Student: What is the target, and where does the binder sit?

Tutor: It is NinB from Rhodobacterales, possibly just one domain. The site spans an exposed strand edge and neighbouring helices and loops. Every structure and outcome here is a computed prediction, with no assay behind it.

Student: The target sequence is MGSPFFIRRDGNVLVPTSKAGQLAIEKLKFGKLYKIDPKQPRNIDQNRMFWAFMTYVAEALNDGPASVEWTADNIKEDLLVATGRARIRSMTRTERLRHDVPEDAIAIIARPVSISFASMSGDEFSAFIDDAMAYVRDHLVPWIEGSDHWPEIEKILVASFMLKGDQNGSAQ

The starting minibinder is MKKELEKEILDLFKEIYAIGDADLQLEVAKKLNKMKDKGVKYINGPHGEPPPRLVIIREAPKEVIEILKEVLKEYEEKKKKQ

Predicted starting complex, target first:
């Protein structure tokens, strides 16, 4: 198949948003059925900001009394679980062996969901970012505010709360 | 019996995580981390393999159930007073 291109909904019609998209549609045969699976693209600037934020938070946690090395991936996974974006299940046999779980013990694990484009829409990702920043603000500031990385973290938190406003989502 | 208790514990954790309130999850972690002497191993944070949120219950699964129910009840009562 050809290169992907972007479309926009206009009423009940999907329209191309670029010349490349227009040309791609023109190559389709008129009246022939085509299967599509449109995905909402993720905001690239938002994604860059998120990963920078994860990096700064991890480095700030490492400046404190950390028992493990924090990485952007570690803190991202922890924030996914902490904000409820996890699959809760019994451990597999492999996981039980890895954690030395006795055969007669109950063992339950929380696995973070994937944030890949295939697993999480742009709206879902935006909601996760909002919740993650709230978690950092509400629970992690005492552990990170002494770090040389705190000024960058604070800038991101302040920008997020100014844009989000003070509305309760359940107040509709 | 073990399967019934495991299902009940699993359903309680699913409910807790579905609420998505970090204060609730932190209270659960706090109470379960006090149960090491009863064979409960609750790993909170990035210890072990990422992602490290797991609970291993060797002894006292009924006490774990009681704790989870109590934490949920207290949480719901706090939300009603807001």
């Amino acid at each position: 198949m050809g290169s992907p291109f972007f479309i926009r909904r206009d009423g009940n019609v999907l329209v191309p948003t670029s010349k490349a998209g227009q040309l791609a549609i023109e190559k389709l045969k008129f009246g022939k059925l085509y299967k599509i699976d449109p995905k909402q693209p993720r905001n690239i600037d938002q994604n860059r900001m998120f990963w920078a934020f994860m990096t700064y938070v991890a480095e700030a946690l490492n400046d404190g009394p950390a028992s493990v090395e924090w990485t952007a991936d570690n803190i991202k996974e922890d924030l996914l679980v902490a904000t409820g974006r996890a699959r809760i299940r019994s451990m597999t046999r492999t996981e039980r062996l890895r954690h030395d779980v006795p055969e007669d013990a109950i063992a339950i694990i929380a696995r973070p969901v994937s944030i890949s484009f295939a697993s999480m829409s742009g709206d879902e990702f935006s909601a996760f970012i909002d919740d993650a920043m709230a978690y950092v603000r509400d629970h992690l500031v005492p552990w990170i505010e002494g770090s040389d990385h705190w000024p960058e973290i604070e800038k991101i938190l302040v920008a997020s709360f100014m844009l989000k406003g003070d509305q309760n989502g359940s107040a509709q | 019996m073990k399967k019934e208790l495991e299902k009940e514990i699993l359903d309680l954790f699913k409910e807790i995580y579905a609420i998505g309130d970090a204060d609730l999850q932190l209270e659960v972690a706090k109470k379960l981390n006090k149960m090491k002497d009863k064979g409960v191993k609750y790993i909170n944070g990035p210890h072990g393999e990422p992602p490290p949120r797991l609970v291993i219950i060797r002894e006292a699964p009924k006490e774990v159930i009681e704790i989870l129910k109590e934490v949920l009840k207290e949480y719901e009562e706090k939300k009603k007073k807001q």

I56, on the binder's strand, touches target V101. Would I56F be predicted to bind less well?

Tutor: No, about as well. F56 also reaches target M91, but the starting design remains the current lead.

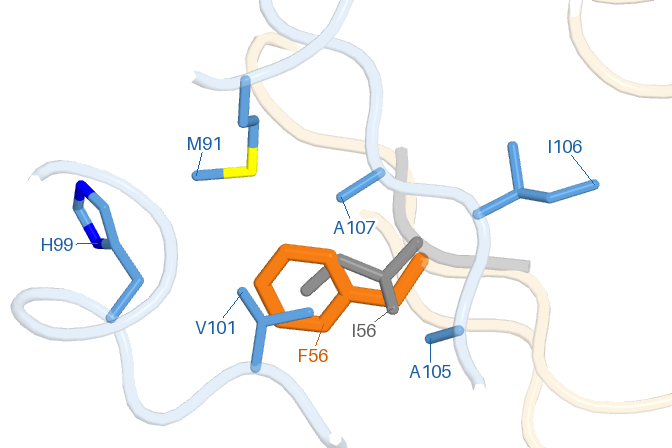
I56F beside target M91 and V101, with the old side chain gray, the new one orange and target residues blue. Only one of the repeated predictions is pictured each time, with dashes for its possible hydrogen bonds; the text goes by what most predictions agree on, which may be fewer bonds.

Student: Binder loop residue E49 forms a salt bridge with target R98. True or false: E49W weakens predicted binding.

Tutor: False; it holds steady, and the change is not kept. Packing against target W70, L140 and W143 may offset the lost bridge.

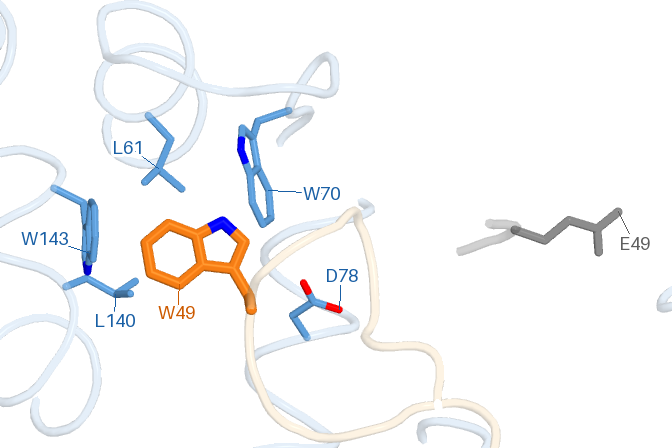
E49W with target W70, L140 and W143.

Student: Binder L26, in the second helix, contacts target H139, while loop residue P51 grazes target E77. Does L26H+P51W improve predicted affinity?

Tutor: No, it is steady. H26 still meets target H139 and W51 reaches target V81 and A82, with no net benefit.

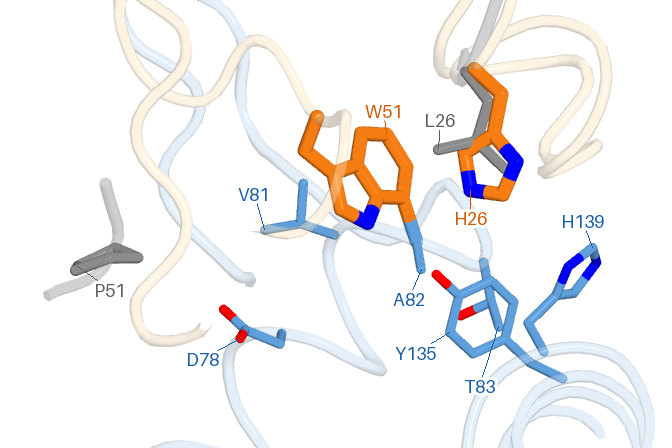
L26H+P51W with target V81, A82 and H139.

Student: Binder A22, early in that helix, rests on target Y135. Would A22P be expected to bind less well?

Tutor: No, better, and it becomes the current lead. P22 still rests on target Y135. Proline suits the start of a helix and may steady this one.

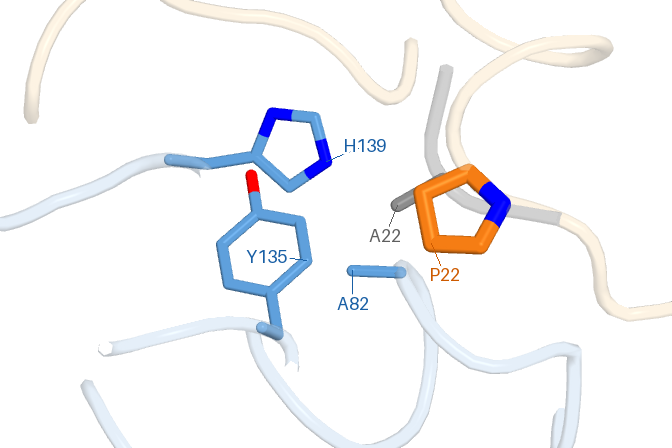
A22P with target Y135 and H139.

Student: In the binder's first helix, Y17 covers target V81, I88 and A110. Binder I57 lies against target I106, and their backbones pair. True or false: Y17L+I57F weakens predicted binding.

Tutor: True. F57 adds target I108, but L17 retains only target I88. Losing the broad aromatic cover may be the cost, though the changes are not separated.

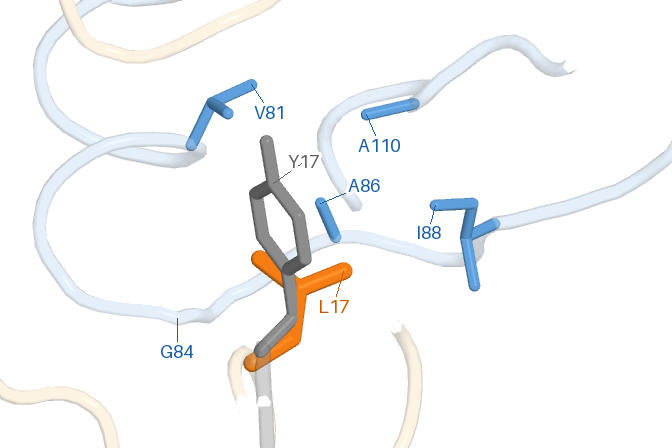
Y17L with target V81, I88 and A110.

Student: On the binder's strand, L54 touches target M91, H99 and I109, and I56 touches target V101. Does L54R+I56V improve predicted affinity?

Tutor: Yes, and this mutant becomes the current lead. Both keep their partners, while binder P51 gains target W70, binder P52 gains target H99, and binder R53 hydrogen-bonds to target Y135. The loop may sit better, but neither change can take sole credit.

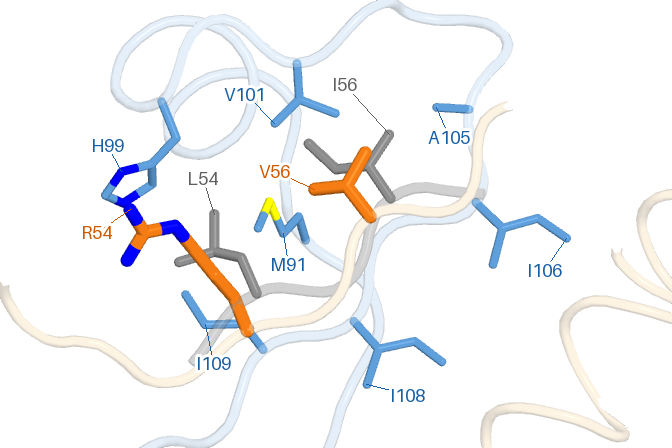
L54R+I56V with target M91, H99, V101 and I109.

Student: K14, in the binder's first helix, leans on target I88. Would K14W be predicted to bind less well?

Tutor: Yes, far less well. W14 still touches target I88, but binder D23 loses its hydrogen bond to target H139, and the loop's contacts shift. The bulky ring may unsettle the overall fit.

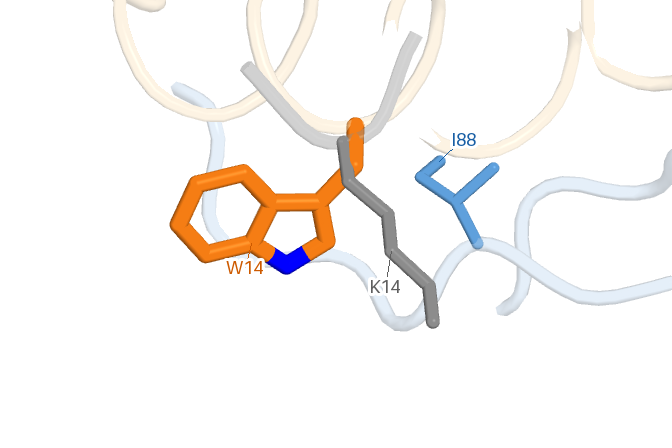
K14W with target I88.

Student: Binder loop residue H47 sits against target W143. True or false: H47S weakens predicted binding.

Tutor: True, greatly. S47 touches target W70 and hydrogen-bonds to target D78, but leaves target W143. Binder D23 and Q25 lose their hydrogen bonds too. The histidine ring probably helps anchor the loop.

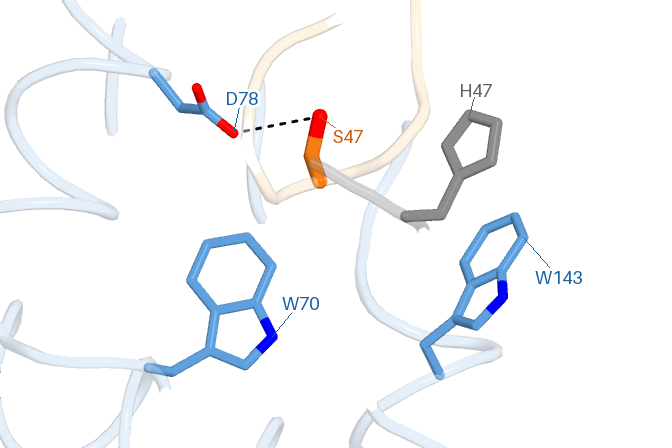
H47S with target W70, D78 and W143.

Student: Q25, in the binder's second helix, hydrogen-bonds to target A82's backbone, and binder I57 pairs with target I106. Does Q25A+I57L improve predicted affinity?

Tutor: No, it drops sharply. L57 preserves the pairing, but A25 has no lasting contact, and binder D23 releases target H139. I suspect the missing glutamine, though leucine is also less suited to strands.

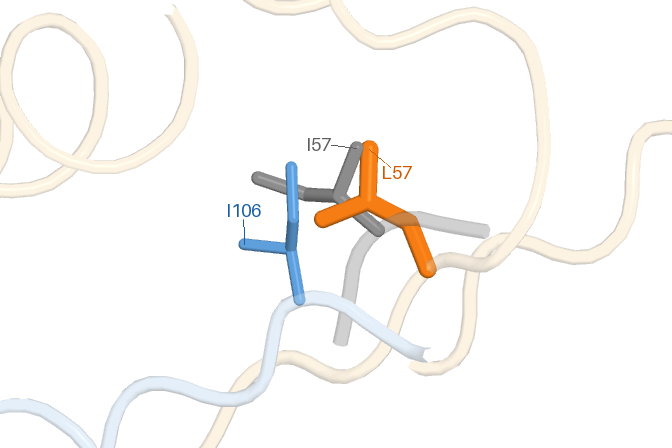
I57L with target I106.

Student: In the current lead, L26 has no stable contact, and E49 only brushes target S67 and W70. Would L26Y+E49N be expected to bind less well?

Tutor: Yes, much less well. Y26 hydrogen-bonds to target Y135, and N49 hardly touches anything. Binder D23, P46 and H47 lose target H139, L140 and W143 respectively, which may outweigh the new bond.

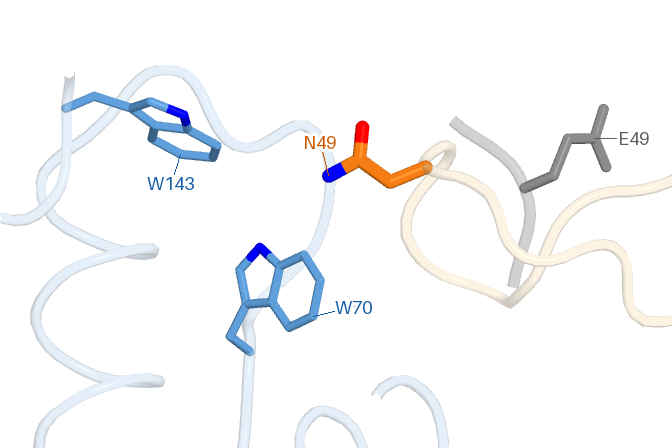
E49N with target W70 and W143.

Student: Binder K14 touches target I88, and loop residue P50 touches target V68. True or false: K14N+P50V weakens predicted binding.

Tutor: True. N14 adds a hydrogen bond to target I88's backbone, and V50 moves to target W70 and D78. Binder P46, P51 and P52 all lose contacts, so P50's rigidity may have shaped the loop, though it is not changed alone.

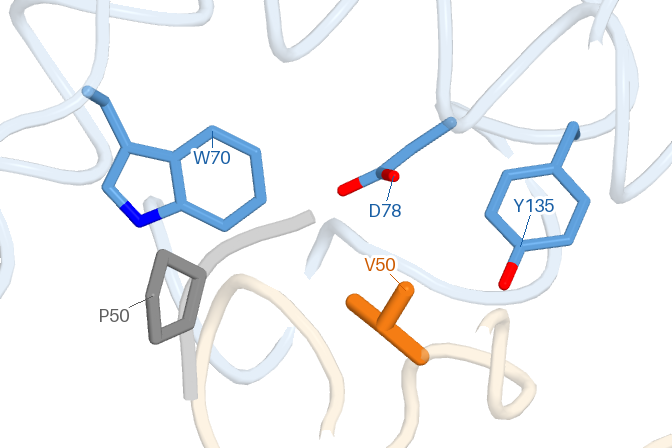
P50V with target W70, D78 and Y135.

Student: Binder D23 hydrogen-bonds to target H139. Binder R53, just before the strand, forms a salt bridge with target D78, hydrogen-bonds to target Y135, lies on target V81 and A82, and pairs with target A110's backbone. Does D23P+R53M improve predicted affinity?

Tutor: No, it falls. P23 merely touches target H139, and M53 holds only target A110. Neither side chain can replace the lost polar bonds, which probably explains the decline.

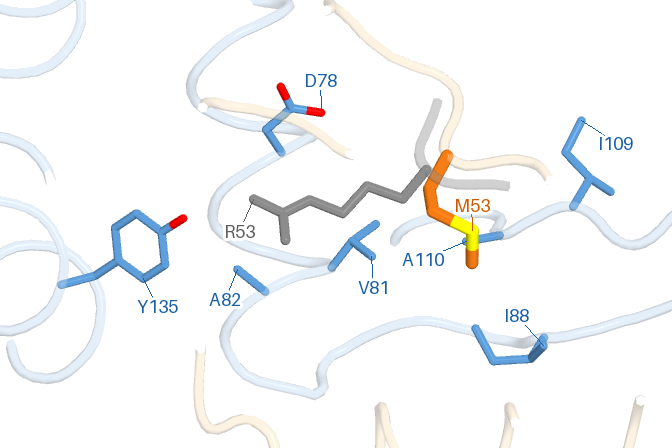
R53M with target D78, A110 and Y135.

Student: Binder P22 now rests on target Y135 and H139. Would P22R be predicted to bind less well?

Tutor: Yes. R22 hydrogen-bonds to both, but binder D23 and Q25 lose their own bonds. Proline may be holding those neighbours in position.

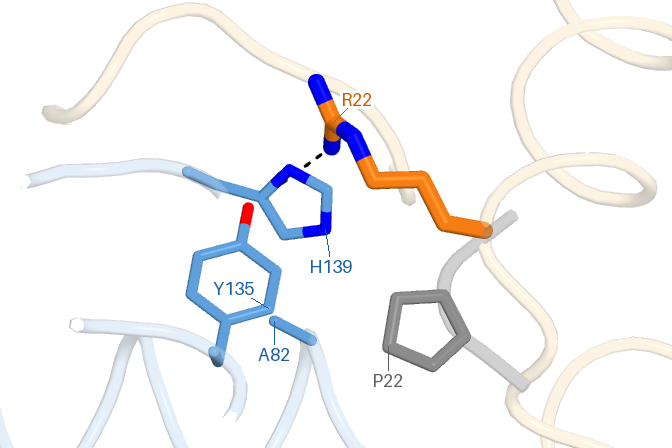
P22R with target Y135 and H139.

Student: True or false: P22V, at that same contact, weakens predicted binding.

Tutor: True, by a wide margin. V22 touches the same target pair, yet binder D23 and Q25 again let go. That suggests backbone shape matters more here than hydrophobic contact.

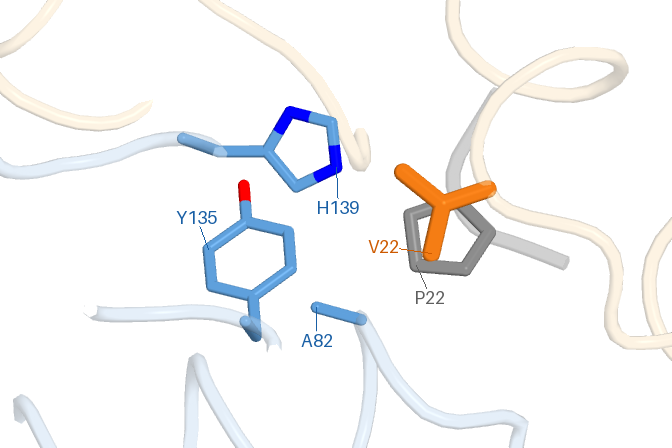
P22V with target Y135 and H139.

Student: Binder R53 links target D78 and Y135. Does R53F improve predicted affinity?

Tutor: No, it drops. F53 lies against target D78 and V81 and keeps the backbone pairing, but loses the salt bridge and the bond to target Y135. As with methionine, packing seems a poor substitute for arginine's charged tip.

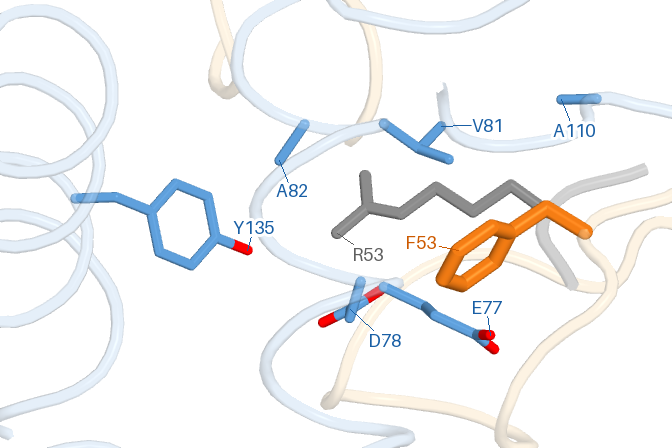
R53F with target D78, V81 and Y135.

Student: Binder K14 meets target I88, and binder P22 meets target Y135 and H139. Would K14L+P22G be expected to bind less well?

Tutor: Yes, far less well. L14 keeps its contact, but G22 scarcely reaches its partners, and binder D23 loses target H139. Flexible glycine may loosen the helix start, though K14L could contribute.

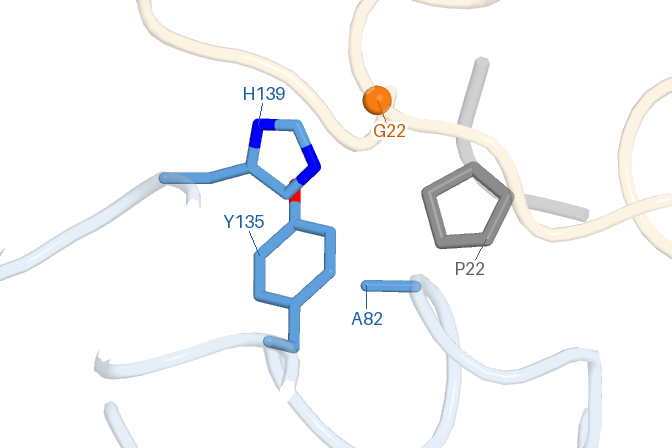
P22G with target Y135 and H139.

Student: Which design is best overall?

Tutor: A22P+L54R+I56V, which is predicted to bind better than the start, with a confidently modelled interface.

Its sequence is MKKELEKEILDLFKEIYAIGDPDLQLEVAKKLNKMKDKGVKYINGPHGEPPPRRVVIREAPKEVIEILKEVLKEYEEKKKKQ

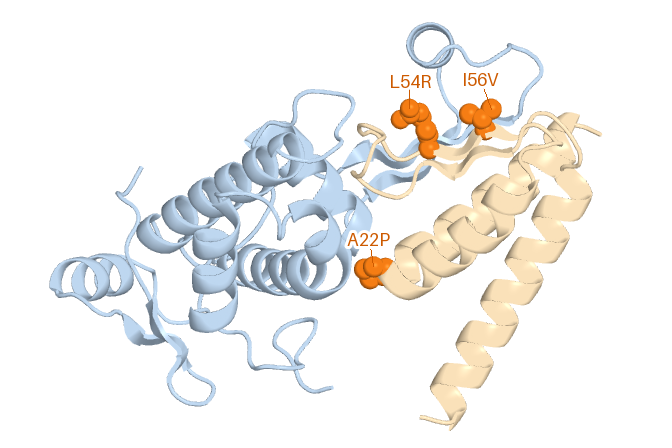
The final complex, with the target pale blue, the binder pale orange and the changed side chains as orange spheres.

Student: What does this target want from a binder?

Tutor: The predictions favor a strand whose backbone, from binder R53 through V55 and I57, pairs with target A110, I108 and I106. Binder I9, L10 and Y17 add hydrophobic cover around target I88, I108 and V81. Binder R54 and V56 are favored as a pair.

They also favor arginine at binder 53 for target D78 and Y135, histidine at 47 against target W143, and probably the loop's prolines. In the second helix, they favor proline at binder 22, with D23 and Q25 hydrogen-bonding to target H139 and A82. Every large predicted drop coincides with losing that D23 bond, although this does not prove cause.

Avoid tryptophan at binder 14, serine at 47, nonpolar replacements at 53, and giving up P22. New contacts alone do not raise predicted affinity, especially when existing ones are displaced.